# Substitutions in a minibinder against acyl carrier protein

A conserved serine distinguishes bacterial acyl carrier protein, anchoring the arm that carries growing acyl chains. This protein is our target, and a helical minibinder of 93 residues covers the surface around that serine. Nothing here is measured: every structure and binding outcome is a prediction.

Target sequence: MSVDKQSLLSFFESELALDTSDIDGKTPLFSTGVVDSFAMVSLITFVEKEGGFRMNPIDVNLDNLDSIDRIINYIERAKN

Starting binder: PSEAFERLMRKLSEYAEEGRRDPEEREEYFDKGIDAAIEAFRDFLEEGVSPIDAELNVIASFYLMFRGVFRDEEEMREQLRNLKRRIEEVLSQ

The predicted pose of the binder on its target:
Amino acid sequence: MSVDKQSLLSFFESELALDTSDIDGKTPLFSTGVVDSFAMVSLITFVEKEGGFRMNPIDVNLDNLDSIDRIINYIERAKN
Amino acid sequence: PSEAFERLMRKLSEYAEEGRRDPEEREEYFDKGIDAAIEAFRDFLEEGVSPIDAELNVIASFYLMFRGVFRDEEEMREQLRNLKRRIEEVLSQ
């Protein structure tokens, strides 16, 4: 039902093979290159599946996606 | 949304629909979609959009609009690599 920090960390580790030991809720993901733009496609799929909605391309940006906290906040806004 | 983004959505929607109707010619419509994405990328940069935001937007737009056209995940990844390569060429100029 809801997405949380642990589920996103698990996604990063299992689907993207990232070392998440230094990633917290505010760590910049795309702007720093921790996650590449290719991996963003996998993130979109995860967000749609966990949020139960389809993402609009207009919403794919750093304000919505560049940290775990931002991703969680975006999902909560989009579900409503 | 900017005029460049709205134009990108119109082009990608048209090309994706054509690719769904004519799957034997998918490569042509992927090429046209990528060309439209690169045009939009240049326009976004001229409008002052950060390179990272511009890149994320055009990659996501291409993927989301063409997701029903890719034969499988391998074809999707190849086309996304093509787009990424073109983006990097623009940035190197």
């Amino acid at each position: 039902m809801s997405v949380d920090k642990q589920s996103l960390l698990s996604f990063f580790e299992s689907e993207l093979a990232l070392d998440t030991s230094d990633i917290d809720g505010k760590t910049p993901l795309f702007s720093t290159g921790v996650v590449d733009s290719f991996a963003m496609v996998s993130l979109i799929t995860f967000v749609e599946k966990e949020g139960g909605f389809r993402m609009n391309p207009i919403d794919v940006n750093l304000d919505n996606l560049d940290s775990i906290d931002r991703i969680i906040n975006y999902i909560e806004r989009a579900k409503n | 949304p900017s005029e460049a983004f709205e134009r990108l959505m119109r082009k990608l929607s048209e090309y994706a629909e054509e690719g769904r109707r004519d799957p034997e010619e998918r490569e042509e419509y992927f090429d046209k979609g990528i060309d439209a994405a690169i045009e939009a990328f240049r326009d976004f940069l001229e409008e002052g959009v950060s390179p990272i935001d511009a890149e994320l937007n055009v990659i996501a737009s291409f993927y989301l609009m063409f997701r029903g056209v890719f034969r499988d995940e391998e074809e999707m990844r190849e086309q996304l690599r093509n787009l990424k390569r073109r983006i990097e060429e623009v940035l190197s100029q």

The binder's third helix supplies most of the interface, flanked by its first and fourth. Each design makes the binder substitutions in its heading on the baseline, the best design so far.

## Aspartate 53 to asparagine, tyrosine 63 to arginine, phenylalanine 70 to alanine

The binder's Asp53 hydrogen-bonds to the backbone of target Leu62. Its Tyr63 rests on target Val41 and bonds to Thr45, while Phe70 lies in a loop without steady target contact.

Following these substitutions, the target is predicted to be bound worse than by the baseline. Both hydrogen bonds disappear, as does one from binder Asn57 to the backbone of target Pro57. Removing the Phe70 ring might also unsettle the fold, but the causes cannot be separated.

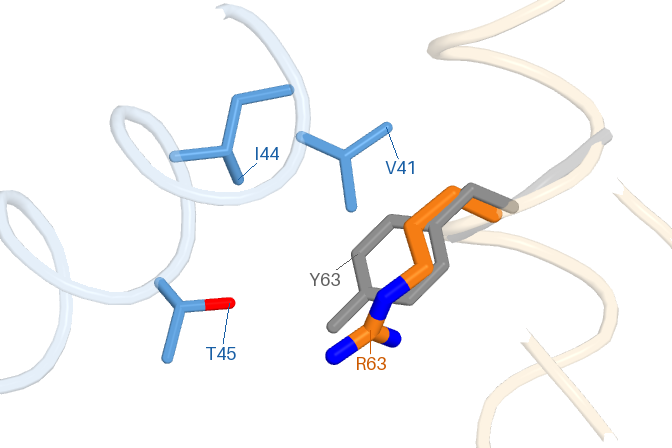
Tyrosine 63 to arginine near target Val41, Ile44 and Thr45, with the old side chain gray, the new orange and target residues blue. Each close-up shows one of several predicted models, with close polar atoms joined by dashes; the text goes by what most predictions agree on, which may be fewer bonds.

## Aspartate 53 to asparagine, glycine 68 to aspartate

Binder Asp53 bonds to target Leu62, while binder Gly68 has no steady partner.

With this pair, the binder is expected to bind much as before. Asn53 keeps the backbone bond and Asp68 stays clear of the target, suggesting that position 53 needs no charge.

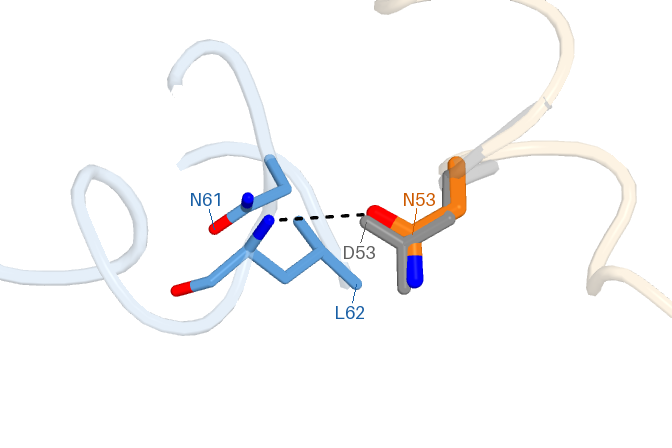
Aspartate 53 to asparagine beside target Asn61 and Leu62.

## Methionine 9 to phenylalanine, glutamate 55 to arginine

The binder's Met9 lies against target Pro57, and its Glu55 hydrogen-bonds to target Ser37.

Grafting these substitutions onto the baseline loosens its modelled grip. Phe9 leaves the proline, and Ser37 loses its bonds to both position 55 and binder Lys84. The charge reversal may disrupt that polar cluster, though the lost packing could also matter.

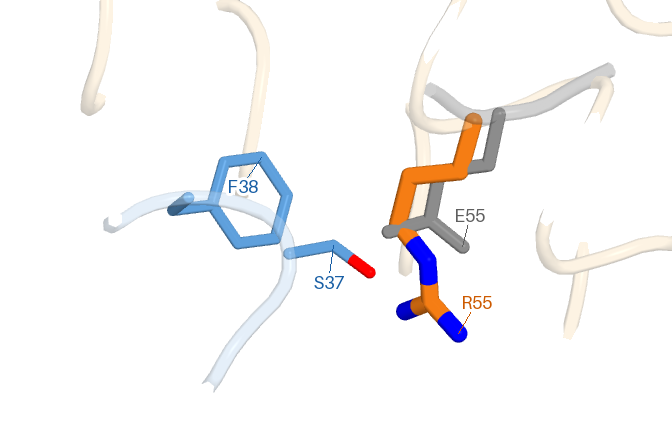
Glutamate 55 to arginine near target Ser37 and Phe38.

## Tyrosine 63 to arginine, methionine 65 to threonine

Binder Tyr63 touches target Val41 and Thr45; binder Met65 makes no lasting contact.

The target is predicted to be bound about as well as by the baseline. Arg63 reaches target Ile44 and bonds to Thr45 and the Val41 backbone, so arginine can fit here. Losses elsewhere, including binder Asn57's backbone bond, may offset the gains.

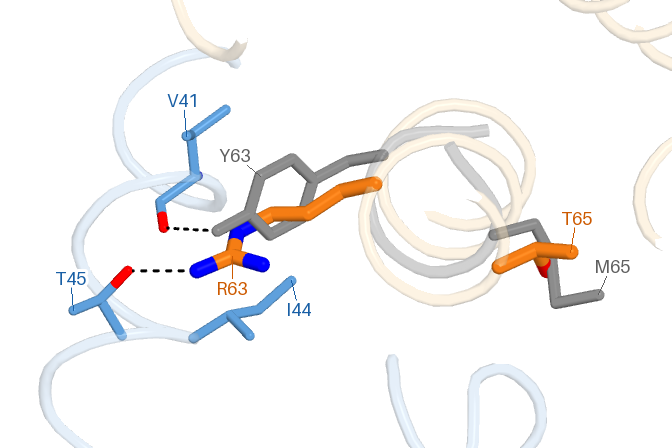
Tyrosine 63 to arginine and methionine 65 to threonine, with target Val41, Ile44 and Thr45.

## Leucine 56 to alanine, leucine 64 to tyrosine, arginine 67 to phenylalanine

Binder Leu56 nestles among target Phe30, Ser37, Met40 and Leu62. Binder Leu64 touches target Pro57, and binder Arg67 forms a salt bridge with target Glu48.

With all three replaced, predicted binding is far weaker. No reliable arrangement of the complex emerges, so new contacts cannot be read. Shrinking a central side chain, adding bulk and removing a salt bridge could each contribute.

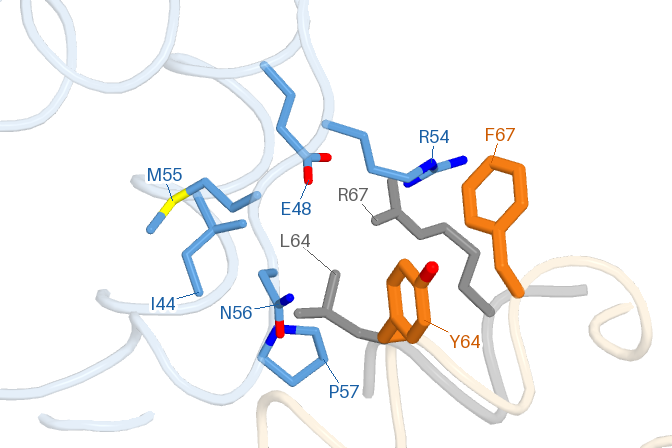
Leucine 64 to tyrosine and arginine 67 to phenylalanine, with target Ile44, Glu48, Arg54 and Pro57.

## Leucine 56 to glutamine, tyrosine 63 to phenylalanine, leucine 80 to asparagine

Binder Leu56 occupies the patch around target Met40, binder Tyr63 bonds to target Thr45, and binder Leu80 covers target Phe38 and Val41.

Grafting in this trio greatly loosens the computed grip. Gln56 loses target Ser37 and Leu62, Asn80 loses Val41, and Phe63 has no hydroxyl to offer Thr45. Polar amides probably make poor replacements for leucines on these greasy surfaces.

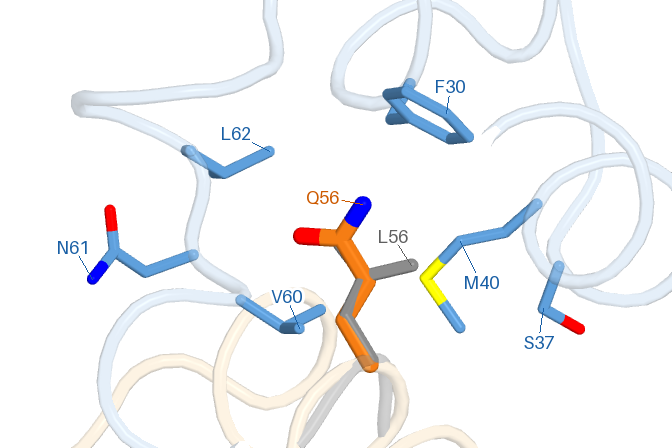
Leucine 56 to glutamine among target Phe30, Ser37, Met40 and Leu62.

## Phenylalanine 5 to valine, serine 61 to valine, leucine 64 to glutamine

The binder's Phe5 and Leu64 press on target Pro57, which its Ser61 only grazes. Phe5 also meets target Ile58.

Following these substitutions, the target is expected to be bound less well. Val5 loses the proline, although Val61 gains it and Gln64 bonds to target Glu48 and the Met55 backbone. The new bonds may not repay the loss of hydrophobic bulk.

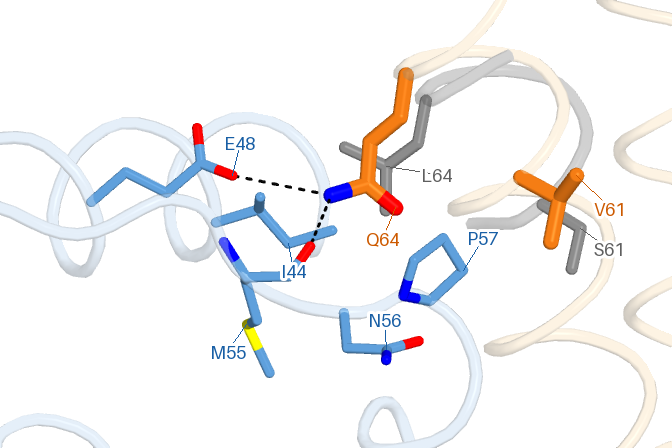
Leucine 64 to glutamine and serine 61 to valine, with target Glu48, Met55 and Pro57.

## Aspartate 53 to asparagine, leucine 56 to lysine

Binder Asp53 and Leu56 both touch target Leu62, with the leucine extending to Phe30, Ser37 and Met40.

With this pair, the binder is predicted to bind far less avidly. Lys56 retains only Phe30 and Met40, and backbone bonds from binder positions 53 and 57 vanish. Since Asn53 was tolerated earlier, the likely cause is a charge pushed into a hydrophobic patch.

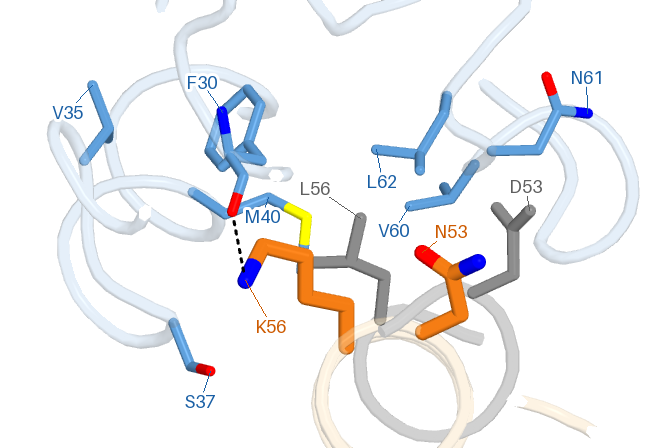
Leucine 56 to lysine and aspartate 53 to asparagine, with target Phe30, Met40 and Leu62.

## Aspartate 53 to asparagine, leucine 56 to isoleucine

The same binder residues change, starting from the same contacts around target Leu62 and Met40.

Grafting these onto the baseline leaves its modelled grip about unchanged. Ile56 trades target Phe30 for Asn61 while keeping Ser37, Met40 and Leu62. The contrast with lysine suggests a preference for a hydrocarbon of leucine's size.

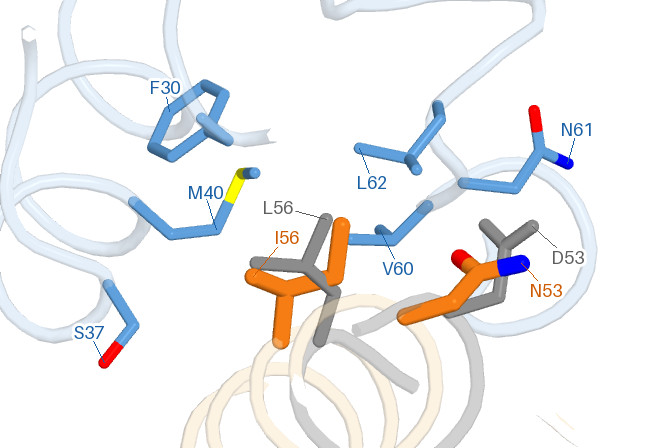
Leucine 56 to isoleucine and aspartate 53 to asparagine, with target Met40, Asn61 and Leu62.

## Isoleucine 52 to glutamate, aspartate 53 to arginine, arginine 77 to aspartate

Binder Ile52 lies on target Phe30 and Leu62, next to the backbone bond from binder Asp53. Binder Arg77 merely brushes target Phe38.

The target is predicted to be bound far worse than by the baseline. Glu52 loses steady contact, Arg53 lacks the backbone bond, and Asp77 remains marginal. Charged side chains at this hydrophobic edge are a plausible cause.

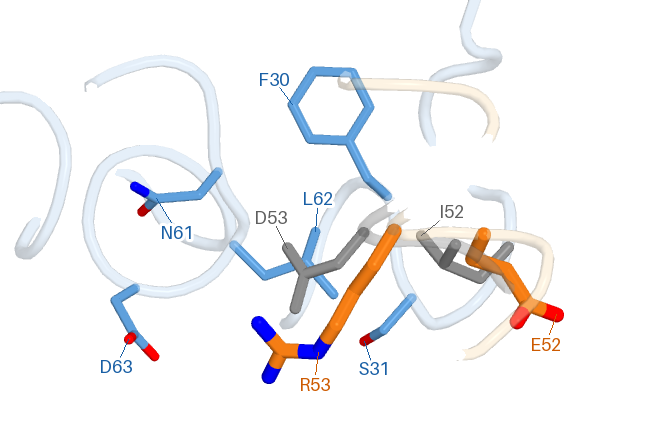
Aspartate 53 to arginine and isoleucine 52 to glutamate, with target Phe30, Leu62 and Asp63.

## Aspartate 31 to serine, aspartate 53 to asparagine

The binder's Asp31, on its second helix, has no steady target contact; its Asp53 bonds to target Leu62.

With these substitutions, predicted binding stays about the same. Asn53 preserves that bond and Ser31 remains off the interface. Binder Asn57 loses its backbone bond at no evident cost.

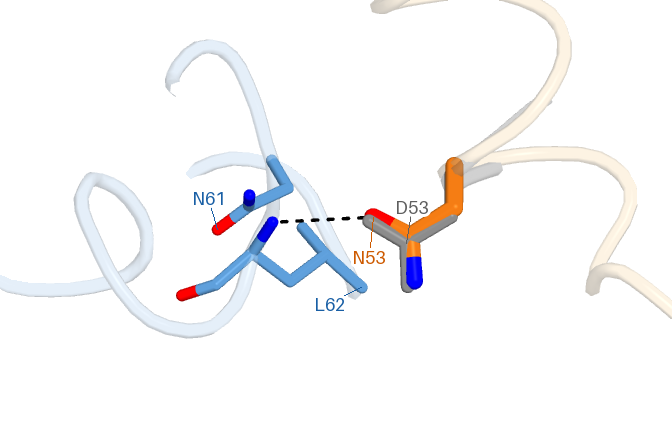
Aspartate 53 to asparagine, with target Asn61 and Leu62.

## Arginine 42 to lysine, aspartate 53 to asparagine

Binder Arg42 also sits on the second helix without a target partner, while binder Asp53 meets target Leu62.

Grafting in this pair leaves the computed grip essentially unchanged. The contacts persist, as is reasonable when charge is kept at one position and shape at the other.

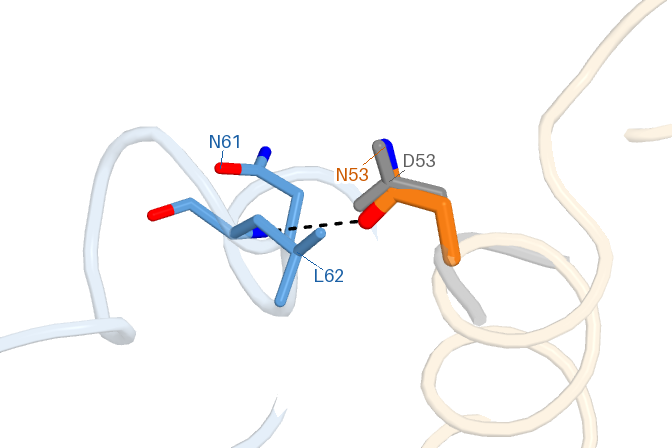
Aspartate 53 to asparagine next to target Asn61 and Leu62.

## Aspartate 53 to glutamine, leucine 56 to phenylalanine

Binder Asp53 holds the target Leu62 backbone, and binder Leu56 spans the patch from target Ser37 to Leu62.

Following this enlargement, the target is expected to be bound worse. Gln53 keeps the bond, and Phe56 gains target Val60 and Asn61 but leaves Ser37. Binder Asn57 loses its backbone bond, so the added bulk may shift the helix.

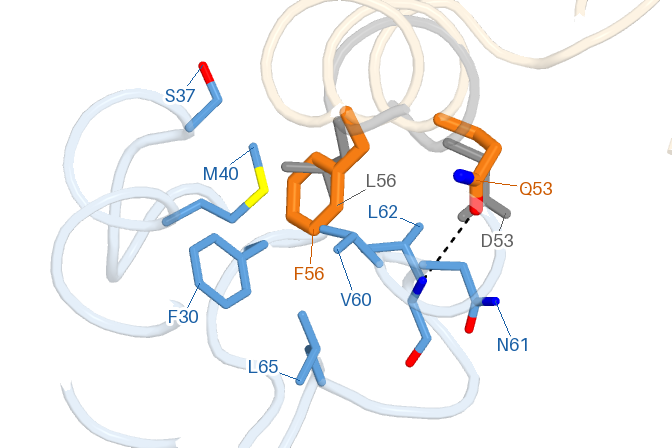
Leucine 56 to phenylalanine and aspartate 53 to glutamine, with target Met40, Val60, Asn61 and Leu62.

## Aspartate 53 to asparagine, alanine 60 to glycine, glycine 68 to aspartate

Binder Ala60 sits against target Met40 and Val60. Binder Asp53 bonds to target Leu62, and binder Gly68 has no steady partner.

With these substitutions, the binder is predicted to bind more avidly, and all three pass into a new baseline. Gly60 only skims the target, but binder Asn57 gains a bond to the target Val60 backbone and binder Leu64 reaches target Met55. The other two substitutions were neutral together, which points to glycine: losing a methyl group may let the helix settle closer.

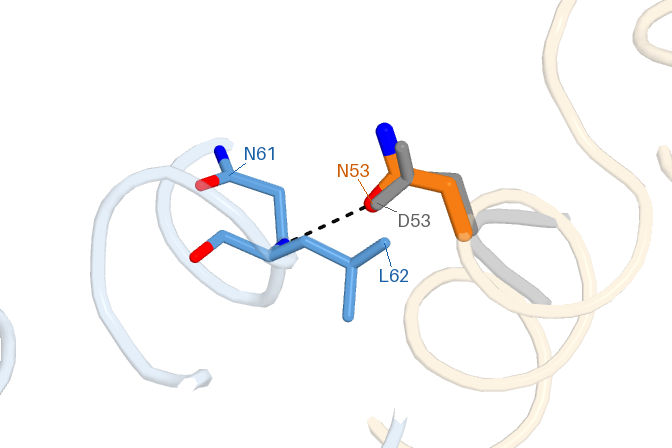
Aspartate 53 to asparagine alongside target Asn61 and Leu62.

## Phenylalanine 5 to asparagine, tyrosine 63 to arginine, arginine 67 to tryptophan

In the new baseline, binder Phe5 covers target Pro57 and Ile58, binder Tyr63 lies on target Val41 and Ile44, and binder Arg67 pairs with target Glu48.

Grafting in these three loosens the predicted grip. Arg63 bonds to target Val41 and Thr45, but Asn5 loses contact, Trp67 gives up the salt bridge, and binder Asn57 loses its backbone bonds. Positions 5 and 67 are the likelier causes.

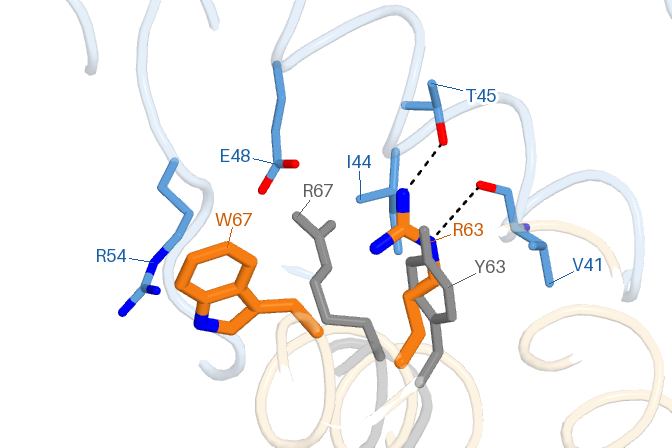
Tyrosine 63 to arginine and arginine 67 to tryptophan, with target Val41, Thr45, Glu48 and Arg54.

## Leucine 56 to isoleucine, tyrosine 63 to arginine

Binder Leu56 still fills the patch around target Met40, and binder Tyr63 touches target Val41 and Ile44 without a hydrogen bond.

Following these substitutions, the target is predicted to be bound better, and both join the baseline. Ile56 adds target Asn61 to leucine's contacts, while Arg63 bonds to target Thr45 and the Val41 backbone. Each appeared earlier in a neutral design, so the gain may depend on their pairing or on binder Gly60.

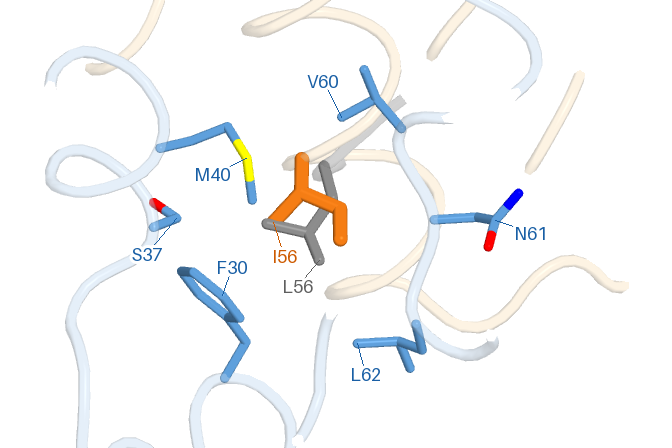
Leucine 56 to isoleucine among target Phe30, Ser37, Met40, Asn61 and Leu62.

## Isoleucine 52 to glutamine, asparagine 57 to tyrosine

Binder Ile52 now rests on target Phe30 and Ser31, and binder Asn57 bonds to the backbone of target Pro57 and Val60.

With this pair, the binder is expected to bind far less avidly. Gln52 loses contact, Tyr57 merely leans on target Asn61, and binder Asn53 releases target Leu62. A new salt bridge from binder Asp68 to target Arg54 apparently cannot replace the lost packing and backbone bonds.

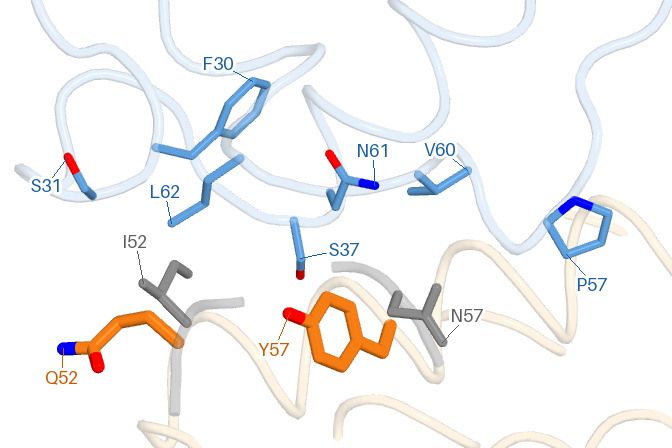
Isoleucine 52 to glutamine and asparagine 57 to tyrosine, with target Phe30, Pro57, Val60 and Asn61.

## What this target wants

The best design carries Asn53, Ile56, Gly60, Arg63 and Asp68. It is predicted to bind far better than the starting binder, with a confidently modelled interface.

Final binder: PSEAFERLMRKLSEYAEEGRRDPEEREEYFDKGIDAAIEAFRDFLEEGVSPINAEINVIGSFRLMFRDVFRDEEEMREQLRNLKRRIEEVLSQ

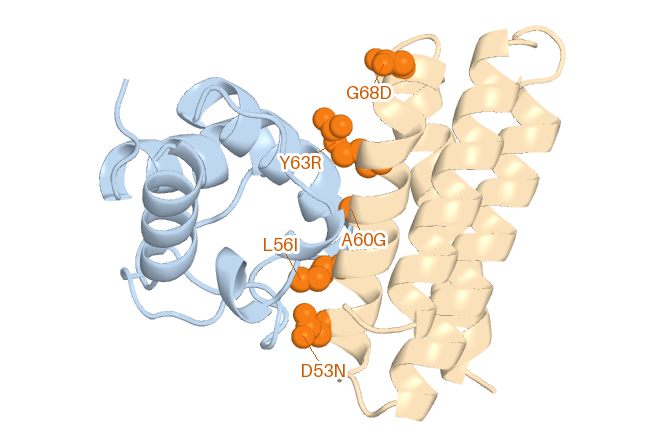
The final complex, with the target pale blue, the binder pale orange and side chains that differ from the start as orange spheres.

The predictions favor isoleucine or leucine at binder position 56, against target Phe30, Met40 and Leu62, with hydrophobic support from binder Ile52. They favor a minimal residue at binder position 60 and small hydrogen-bonding side chains at 53 and 57, facing the target's backbone. Arginine suits binder position 63 in this setting, combining packing with hydrogen bonds.

Around this center, they favor keeping binder Phe5, Met9 and Leu64 on target Pro57, binder Leu80 on target Phe38 and Val41, binder Glu55 at target Ser37, and binder Arg67 opposite target Glu48. These preferences are less certain, because the substitutions came in groups.

The predictions disfavor polar or charged replacements at binder positions 52 and 56, much smaller or bulkier side chains at 56, and new polar contacts bought at the expense of hydrophobic packing.